Q: The target is the ribonuclease VapC from Hyphomicrobiales: MRALFDVNALIALFTPDHPRADQTHQWLQQHEESGWATFPLTENGFVRVTSQPSFPQFRPIRDAVSMLDNAIKAGHHAFWPDNISITDAGLFDHAKLHGHRQITDAYLLALAVRNGGRLVTFDKRMTIESVRDAKQDHLIILG

The starting nanobody, numbered sequentially along its chain, is: DVQLQASGGGSVQAGGSLRLSCVASQNISKMAYIGWYRQVPGSQRERVALIATIVIDYAGSVEGRFTISRDNAKNSIYLQMNNLKPEDSAVYYCRALLDTPYWGQGTQVTVSS

The two are predicted to dock like this:
Amino acid sequence: MRALFDVNALIALFTPDHPRADQTHQWLQQHEESGWATFPLTENGFVRVTSQPSFPQFRPIRDAVSMLDNAIKAGHHAFWPDNISITDAGLFDHAKLHGHRQITDAYLLALAVRNGGRLVTFDKRMTIESVRDAKQDHLIILG
Amino acid sequence: DVQLQASGGGSVQAGGSLRLSCVASQNISKMAYIGWYRQVPGSQRERVALIATIVIDYAGSVEGRFTISRDNAKNSIYLQMNNLKPEDSAVYYCRALLDTPYWGQGTQVTVSS
């Protein structure tokens, strides 16, 4: 299954001094044949965070965009459209969303399930129960 | 267990070039990432260049002058160092990540004015 990295996991891949960089690279290398994915929120999130002057490995916007573009062109990449809604009760069991901090991760998991892929995250609190049709192998928690 | 052997260091005048090589005892295509680090006496090792599955990254002080590459058939990674400066003088180490990080022996680079 193709891997959608959330914004934090994607940043770890491009931030060599990140404490989870080694682990995230190890996982990607072991699953390289399955490929990876981005969609508008993860691409925009990566550029926005890494281009903040306070970010420890700050990069100008142009450089952050180039890094992401070069990785996309390295192959095994898919771009997924942002074409689902958090309001869709057919995709989400809203009663199972237990905190506002999990909304983005639940959305990403649903997007990955719809595209036949999986979400890769560092969030140990993330579960599958709020996303209909999600199975344990759709959610990879690193760390 | 992975053994890494770094070579290609030496003395060169400022503006010169050197090519470092690192040969691995295992297939480098299975390694999560491979990089070059350098250390000046009394300082911590600093990352110079990294090559991973989808990422190539350089320290800002060497960008545009150094190029990392790999040759999977030769189980080797390289650091082409152009327009060398006295500040580049250091012991250079290669590092590879498989199950754990492995380090090569250092190779000395000395750049004189």

A: All structures and binding outcomes here come from predicted interfaces and their scores, not from measurement.

Q: The first step is A52P, in the binder's CDR2. What happens?

A: It comes out far behind the starting design in the prediction. A52 rests against the target's H25, and with proline the binder finds no reliable placement. Proline restricts the backbone and lacks an amide hydrogen, so it may distort the loop.

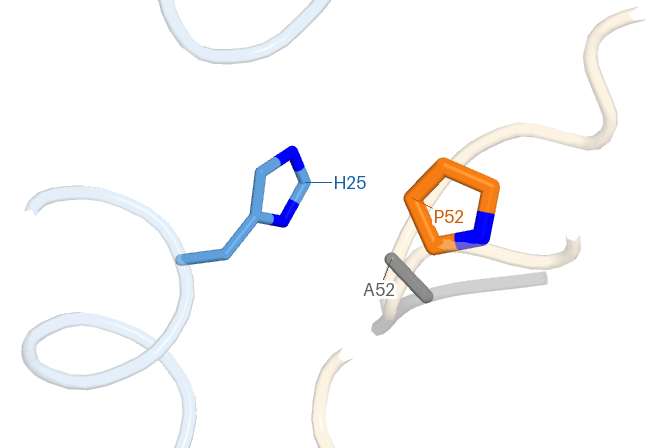
A52P beside target H25, with the old side chain gray, the new one orange and target residues blue. Each close-up shows one of several predicted models, with close polar atoms joined by dashes; the discussion ignores those that don't recur across predictions.

Q: What about S29T and Y33N together, in CDR1?

A: The pair scores above the start and becomes the current lead. T29 keeps serine's backbone hydrogen bond to target Q29. Tyrosine lay against target D22 and H25 and hydrogen-bonded to D22, whereas asparagine only grazes D22. Binder A52 and T53 gain hydrogen bonds to H25, though T53 leaves target E32. Removing the ring may let CDR2 settle closer, but neither mutation can be credited alone.

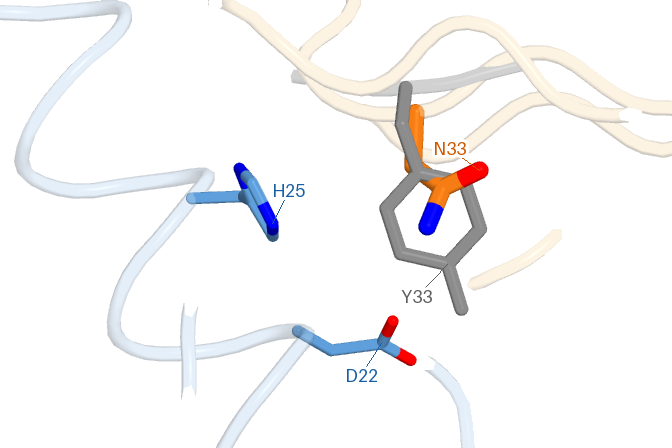
Y33N with target D22 and H25.

Q: How does T53V in CDR2 fare?

A: It comes out far ahead in the prediction and is carried forward. Threonine hydrogen-bonded to target H25 and touched L28 and Q29. Valine, similar in shape but without a hydroxyl, lies against target L28, Q29 and E32. Binder A52 also loses its hydrogen bond to H25, while N33 gains one. This rearrangement may help, though the contacts do not fully explain so large a gain.

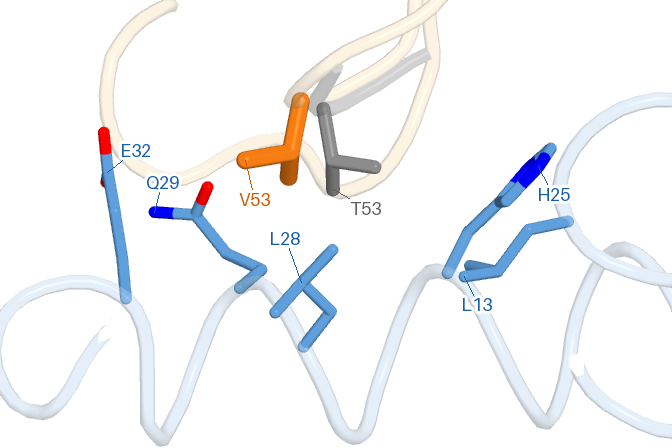
T53V among target L13, H25, L28, Q29 and E32.

Q: And V55I, further along that loop?

A: It scores level with the current lead, which stays. Valine touches target F14, and the longer isoleucine reaches P16 as well. Both suit these nonpolar neighbors, and the extra reach brings no predicted benefit.

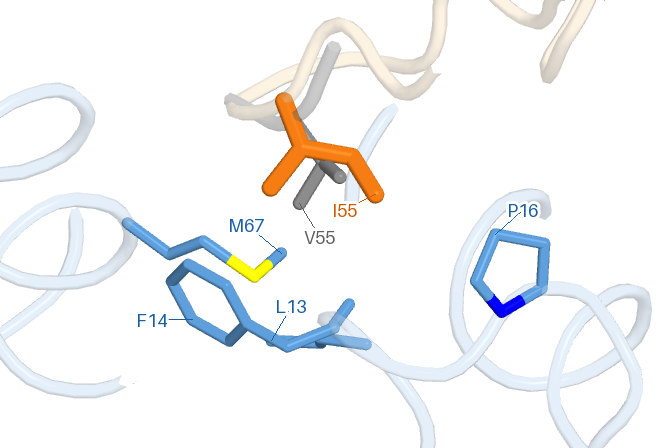
V55I near target L13, F14, P16 and M67.

Q: What do I54F and V55S do in CDR2?

A: Together they score far below the current lead. Binder I54 sits in a hydrophobic patch formed by target F14, L28, W36 and A71. Phenylalanine keeps those neighbors and adds L13, but serine gives up valine's hold on F14, and binder A52 slips off target H25. The ring may crowd the patch, or serine may leave nonpolar surface uncovered; this step cannot separate the two.

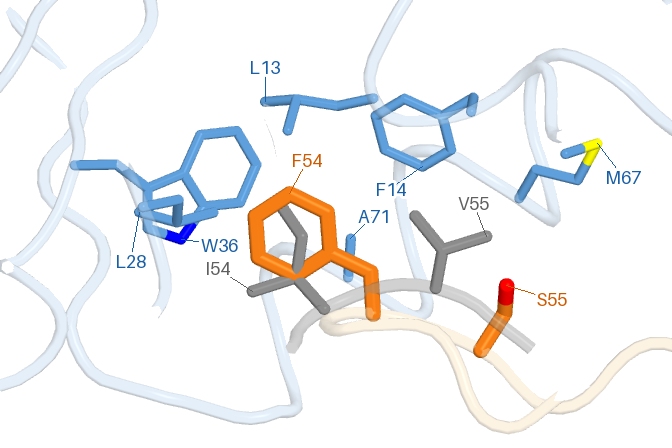
I54F and V55S with target L13, F14, L28, W36, M67 and A71.

Q: Back in CDR1, how do K30R and N33D compare?

A: The prediction puts them far behind. Lysine only brushed target Q29, and R30 makes a backbone hydrogen bond to it. N33 hydrogen-bonded to target D22 and H25, while aspartate keeps the H25 bond but brings a negative charge close to D22. Repulsion is a plausible cost, although arginine may contribute, and binder I54 also loses contact with target F14.

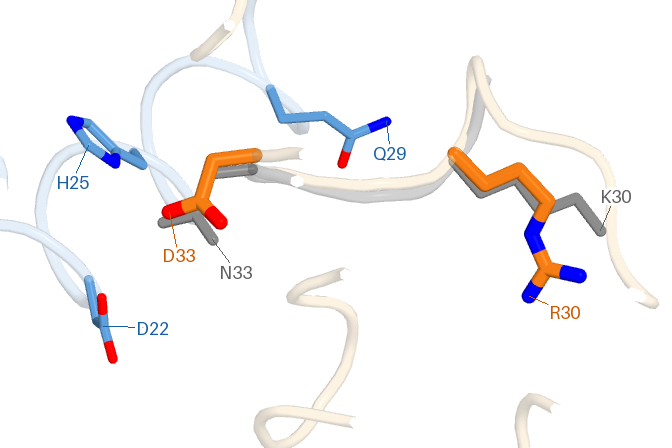
N33D and K30R with target D22, H25 and Q29.

Q: Suppose the mutations are N33T and I54L.

A: That design scores about the same, so the current lead is kept. Threonine rests on target H25 without asparagine's hydrogen bonds. Leucine still covers target F14, L28 and W36, though not A71. Unless the effects cancel, those hydrogen bonds seem dispensable, and the patch seems to accept another aliphatic side chain of the same size.

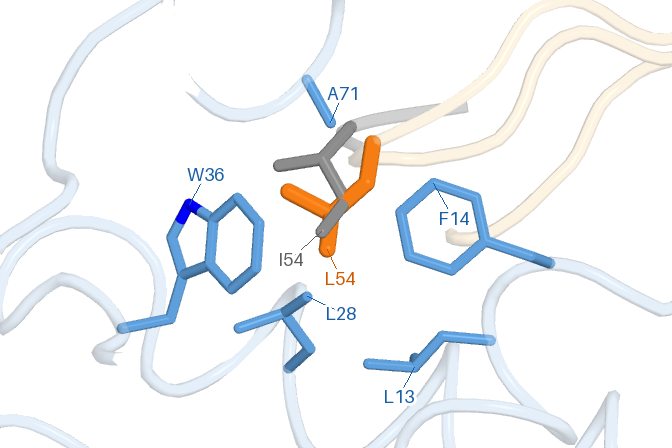
I54L among target L13, F14, L28, W36 and A71.

Q: What comes of A32S in CDR1, paired with I54T?

A: They come out far behind in the prediction. Alanine lay against target H25 and Q26, whereas serine touches Q29 instead. T54 retains target F14 and A71 but loses L28 and W36. A smaller, polar residue probably suits that hydrophobic patch poorly, though serine may share the blame.

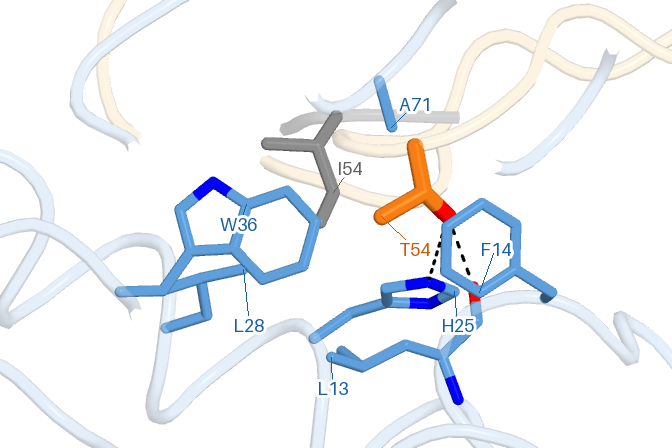
I54T with target L13, F14, H25, L28, W36 and A71.

Q: Turning to CDR3, what about L97R and D99G?

A: This variant scores far below the current lead, and its pose shifts. L97 lay against target D22 and Q26, while arginine forms salt bridges with D17 and D22. The backbone hydrogen bond at binder position 99 moves from target Q26 to D22, and binder N33 loses its bonds to D22 and H25. The new charge pairs apparently do not make up for the disturbed fit, and a more flexible backbone at glycine could also matter.

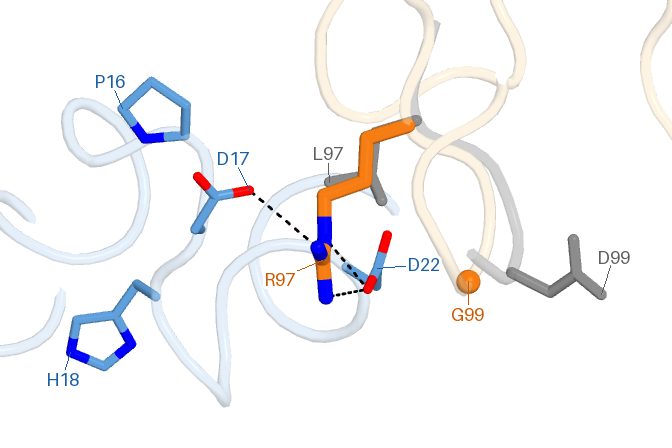
L97R and D99G near target P16, D17, H18 and D22, with the old binder laid onto the new pose.

Q: How does V53K do in CDR2?

A: It ties with the current lead in the prediction and is not carried forward. Lysine gives up valine's contact with target L28, but stays against Q29 and E32, hydrogen-bonding to the first and forming a salt bridge with the second. Polar contacts seem able to stand in for nonpolar packing here.

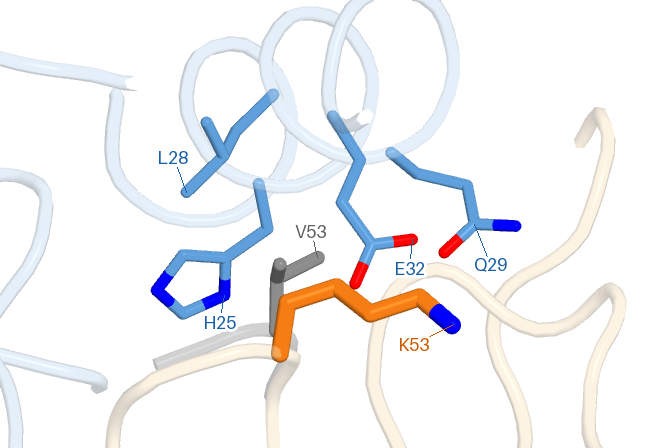
V53K beside target H25, L28, Q29 and E32.

Q: What if CDR1 takes both A32Q and N33Q?

A: The result scores far below the current lead. Q33 keeps asparagine's hydrogen bonds to target D22 and H25, but Q32 touches only Q26, losing alanine's contact with H25. In CDR3, binder R95 loses its salt bridge with D22, and L97 also leaves that residue. The longer side chains may crowd the target helix and displace the neighboring loop.

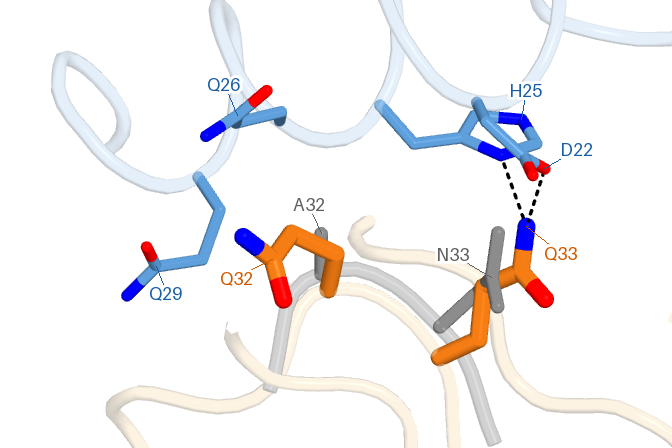
A32Q and N33Q with target D22, H25, Q26 and Q29.

Q: And N33D combined with I54V?

A: They come out behind in the prediction. Aspartate again keeps the hydrogen bond to target H25 while placing its charge near D22. Valine touches target L28, W36 and A71, and trades isoleucine's F14 contact for L13. Either repulsion or a less well filled patch could be responsible.

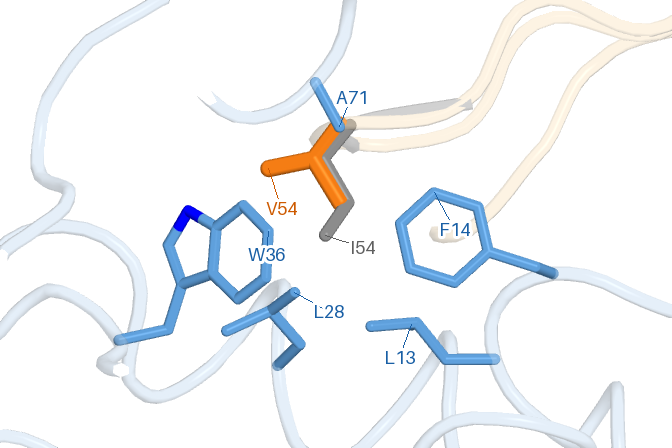
I54V among target L13, F14, L28, W36 and A71.

Q: What does T29M change in CDR1?

A: The score is essentially unchanged, and threonine stays. Methionine makes the same hydrogen bond to target Q29. That bond uses the backbone, which probably explains why the side chain matters little.

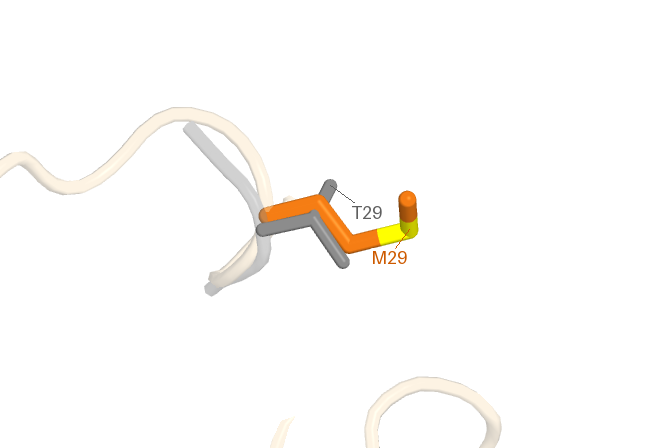
T29M, with no target residue close enough to be drawn.

Q: How about I54V by itself?

A: It scores far below the current lead. Valine touches target L13, F14 and W36 but loses L28 and A71, suggesting that it is too short to span the patch. It fell less far when paired with N33D, which the contacts do not explain, so that earlier loss cannot be pinned on aspartate.

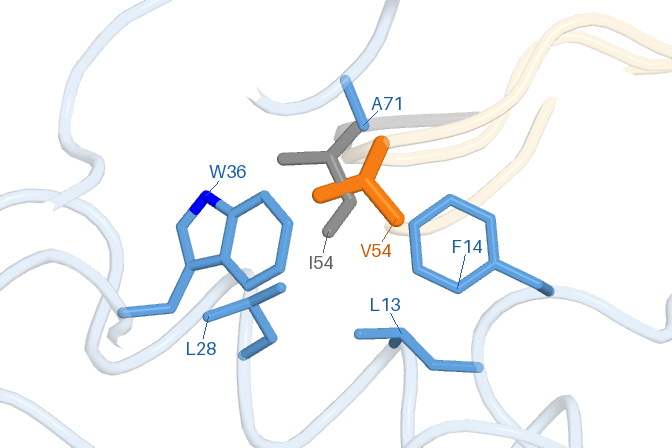
I54V alone, with target L13, F14, L28, W36 and A71.

Q: What happens with D57W in CDR2?

A: It comes out ahead in the prediction and becomes the current lead. Aspartate touched target P16 and formed a salt bridge with R59. Tryptophan keeps P16 and adds M67, nonpolar partners that suit a broad ring. Target R59 now pairs with the binder's framework E63 and hydrogen-bonds to the backbone of binder Y58, while binder R47 gains a hydrogen bond to the backbone of P16. The gain probably reflects added packing with R59 still satisfied.

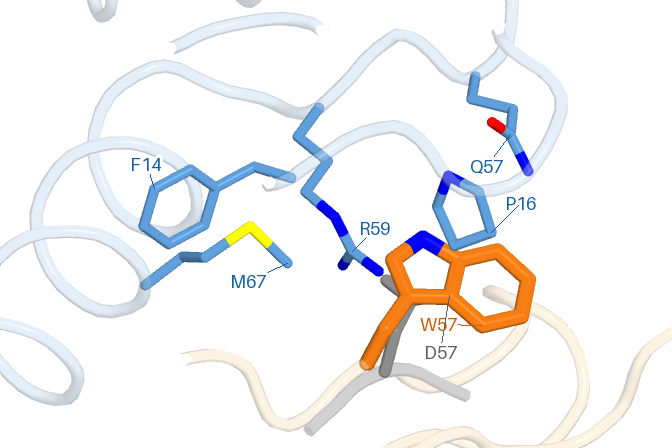
D57W with target F14, P16, Q57, R59 and M67.

Q: And V53T in CDR2, together with L98I in CDR3?

A: The pair scores on a par with the current lead, which is retained. Threonine keeps valine's contacts with target L28 and E32 but loses Q29, and I98 preserves leucine's backbone hydrogen bond to target Q26. Valine's earlier advantage over threonine may therefore depend on the surrounding sequence, which now includes W57 and I98.

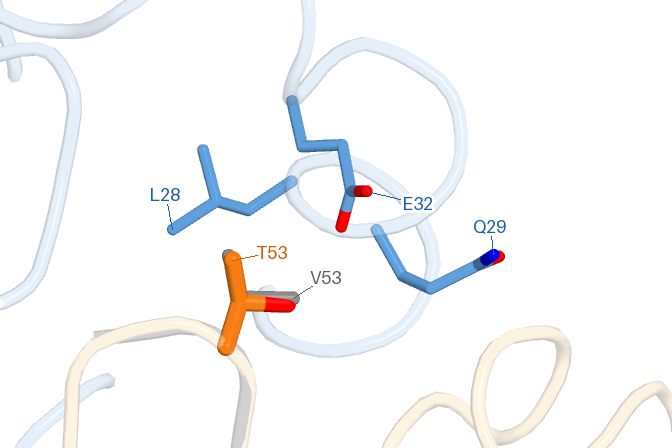
V53T beside target L28, Q29 and E32.

Q: Which design is best overall?

A: The one carrying S29T, Y33N, T53V and D57W. It scores far above the start, with a confidently predicted interface: DVQLQASGGGSVQAGGSLRLSCVASQNITKMANIGWYRQVPGSQRERVALIAVIVIWYAGSVEGRFTISRDNAKNSIYLQMNNLKPEDSAVYYCRALLDTPYWGQGTQVTVSS

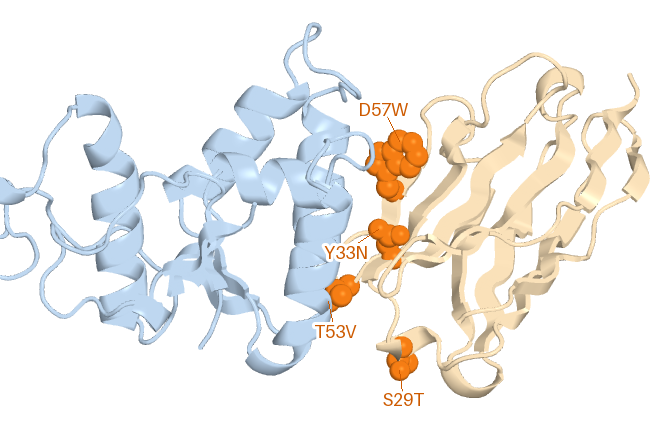
The whole final complex, with the target pale blue, the binder pale orange and the side chains that differ from the start as orange spheres.

Q: What does this target want from a binder?

A: The predictions favor nonpolar coverage from CDR2. Binder position 54 does best with isoleucine, or perhaps leucine, against target L28 and W36. Valine or isoleucine at 55 covers target F14, and tryptophan at 57 covers P16 and M67. Position 53 is more permissive: valine brings a large gain, but lysine matches it, as does threonine in a later combination.

Along the target helix bearing D22, H25 and Q26, the favored designs keep alanine at binder positions 32 and 52 and a compact, neutral residue at 33. They also retain salt bridges from binder R47 to target D17 and from R95 to D22, with binder L97 against D22 and Q26. Binder positions 29, 98 and 99 hydrogen-bond through the backbone, and the first two tolerate the side chains tried.

On the binder, the predictions most clearly disfavor proline at 52 and valine at 54. With less certainty, since these mutations come in pairs, they also argue against threonine or phenylalanine at 54, serine at 55, serine or glutamine at 32, aspartate or glutamine at 33, arginine at 30, and arginine at 97 with glycine at 99.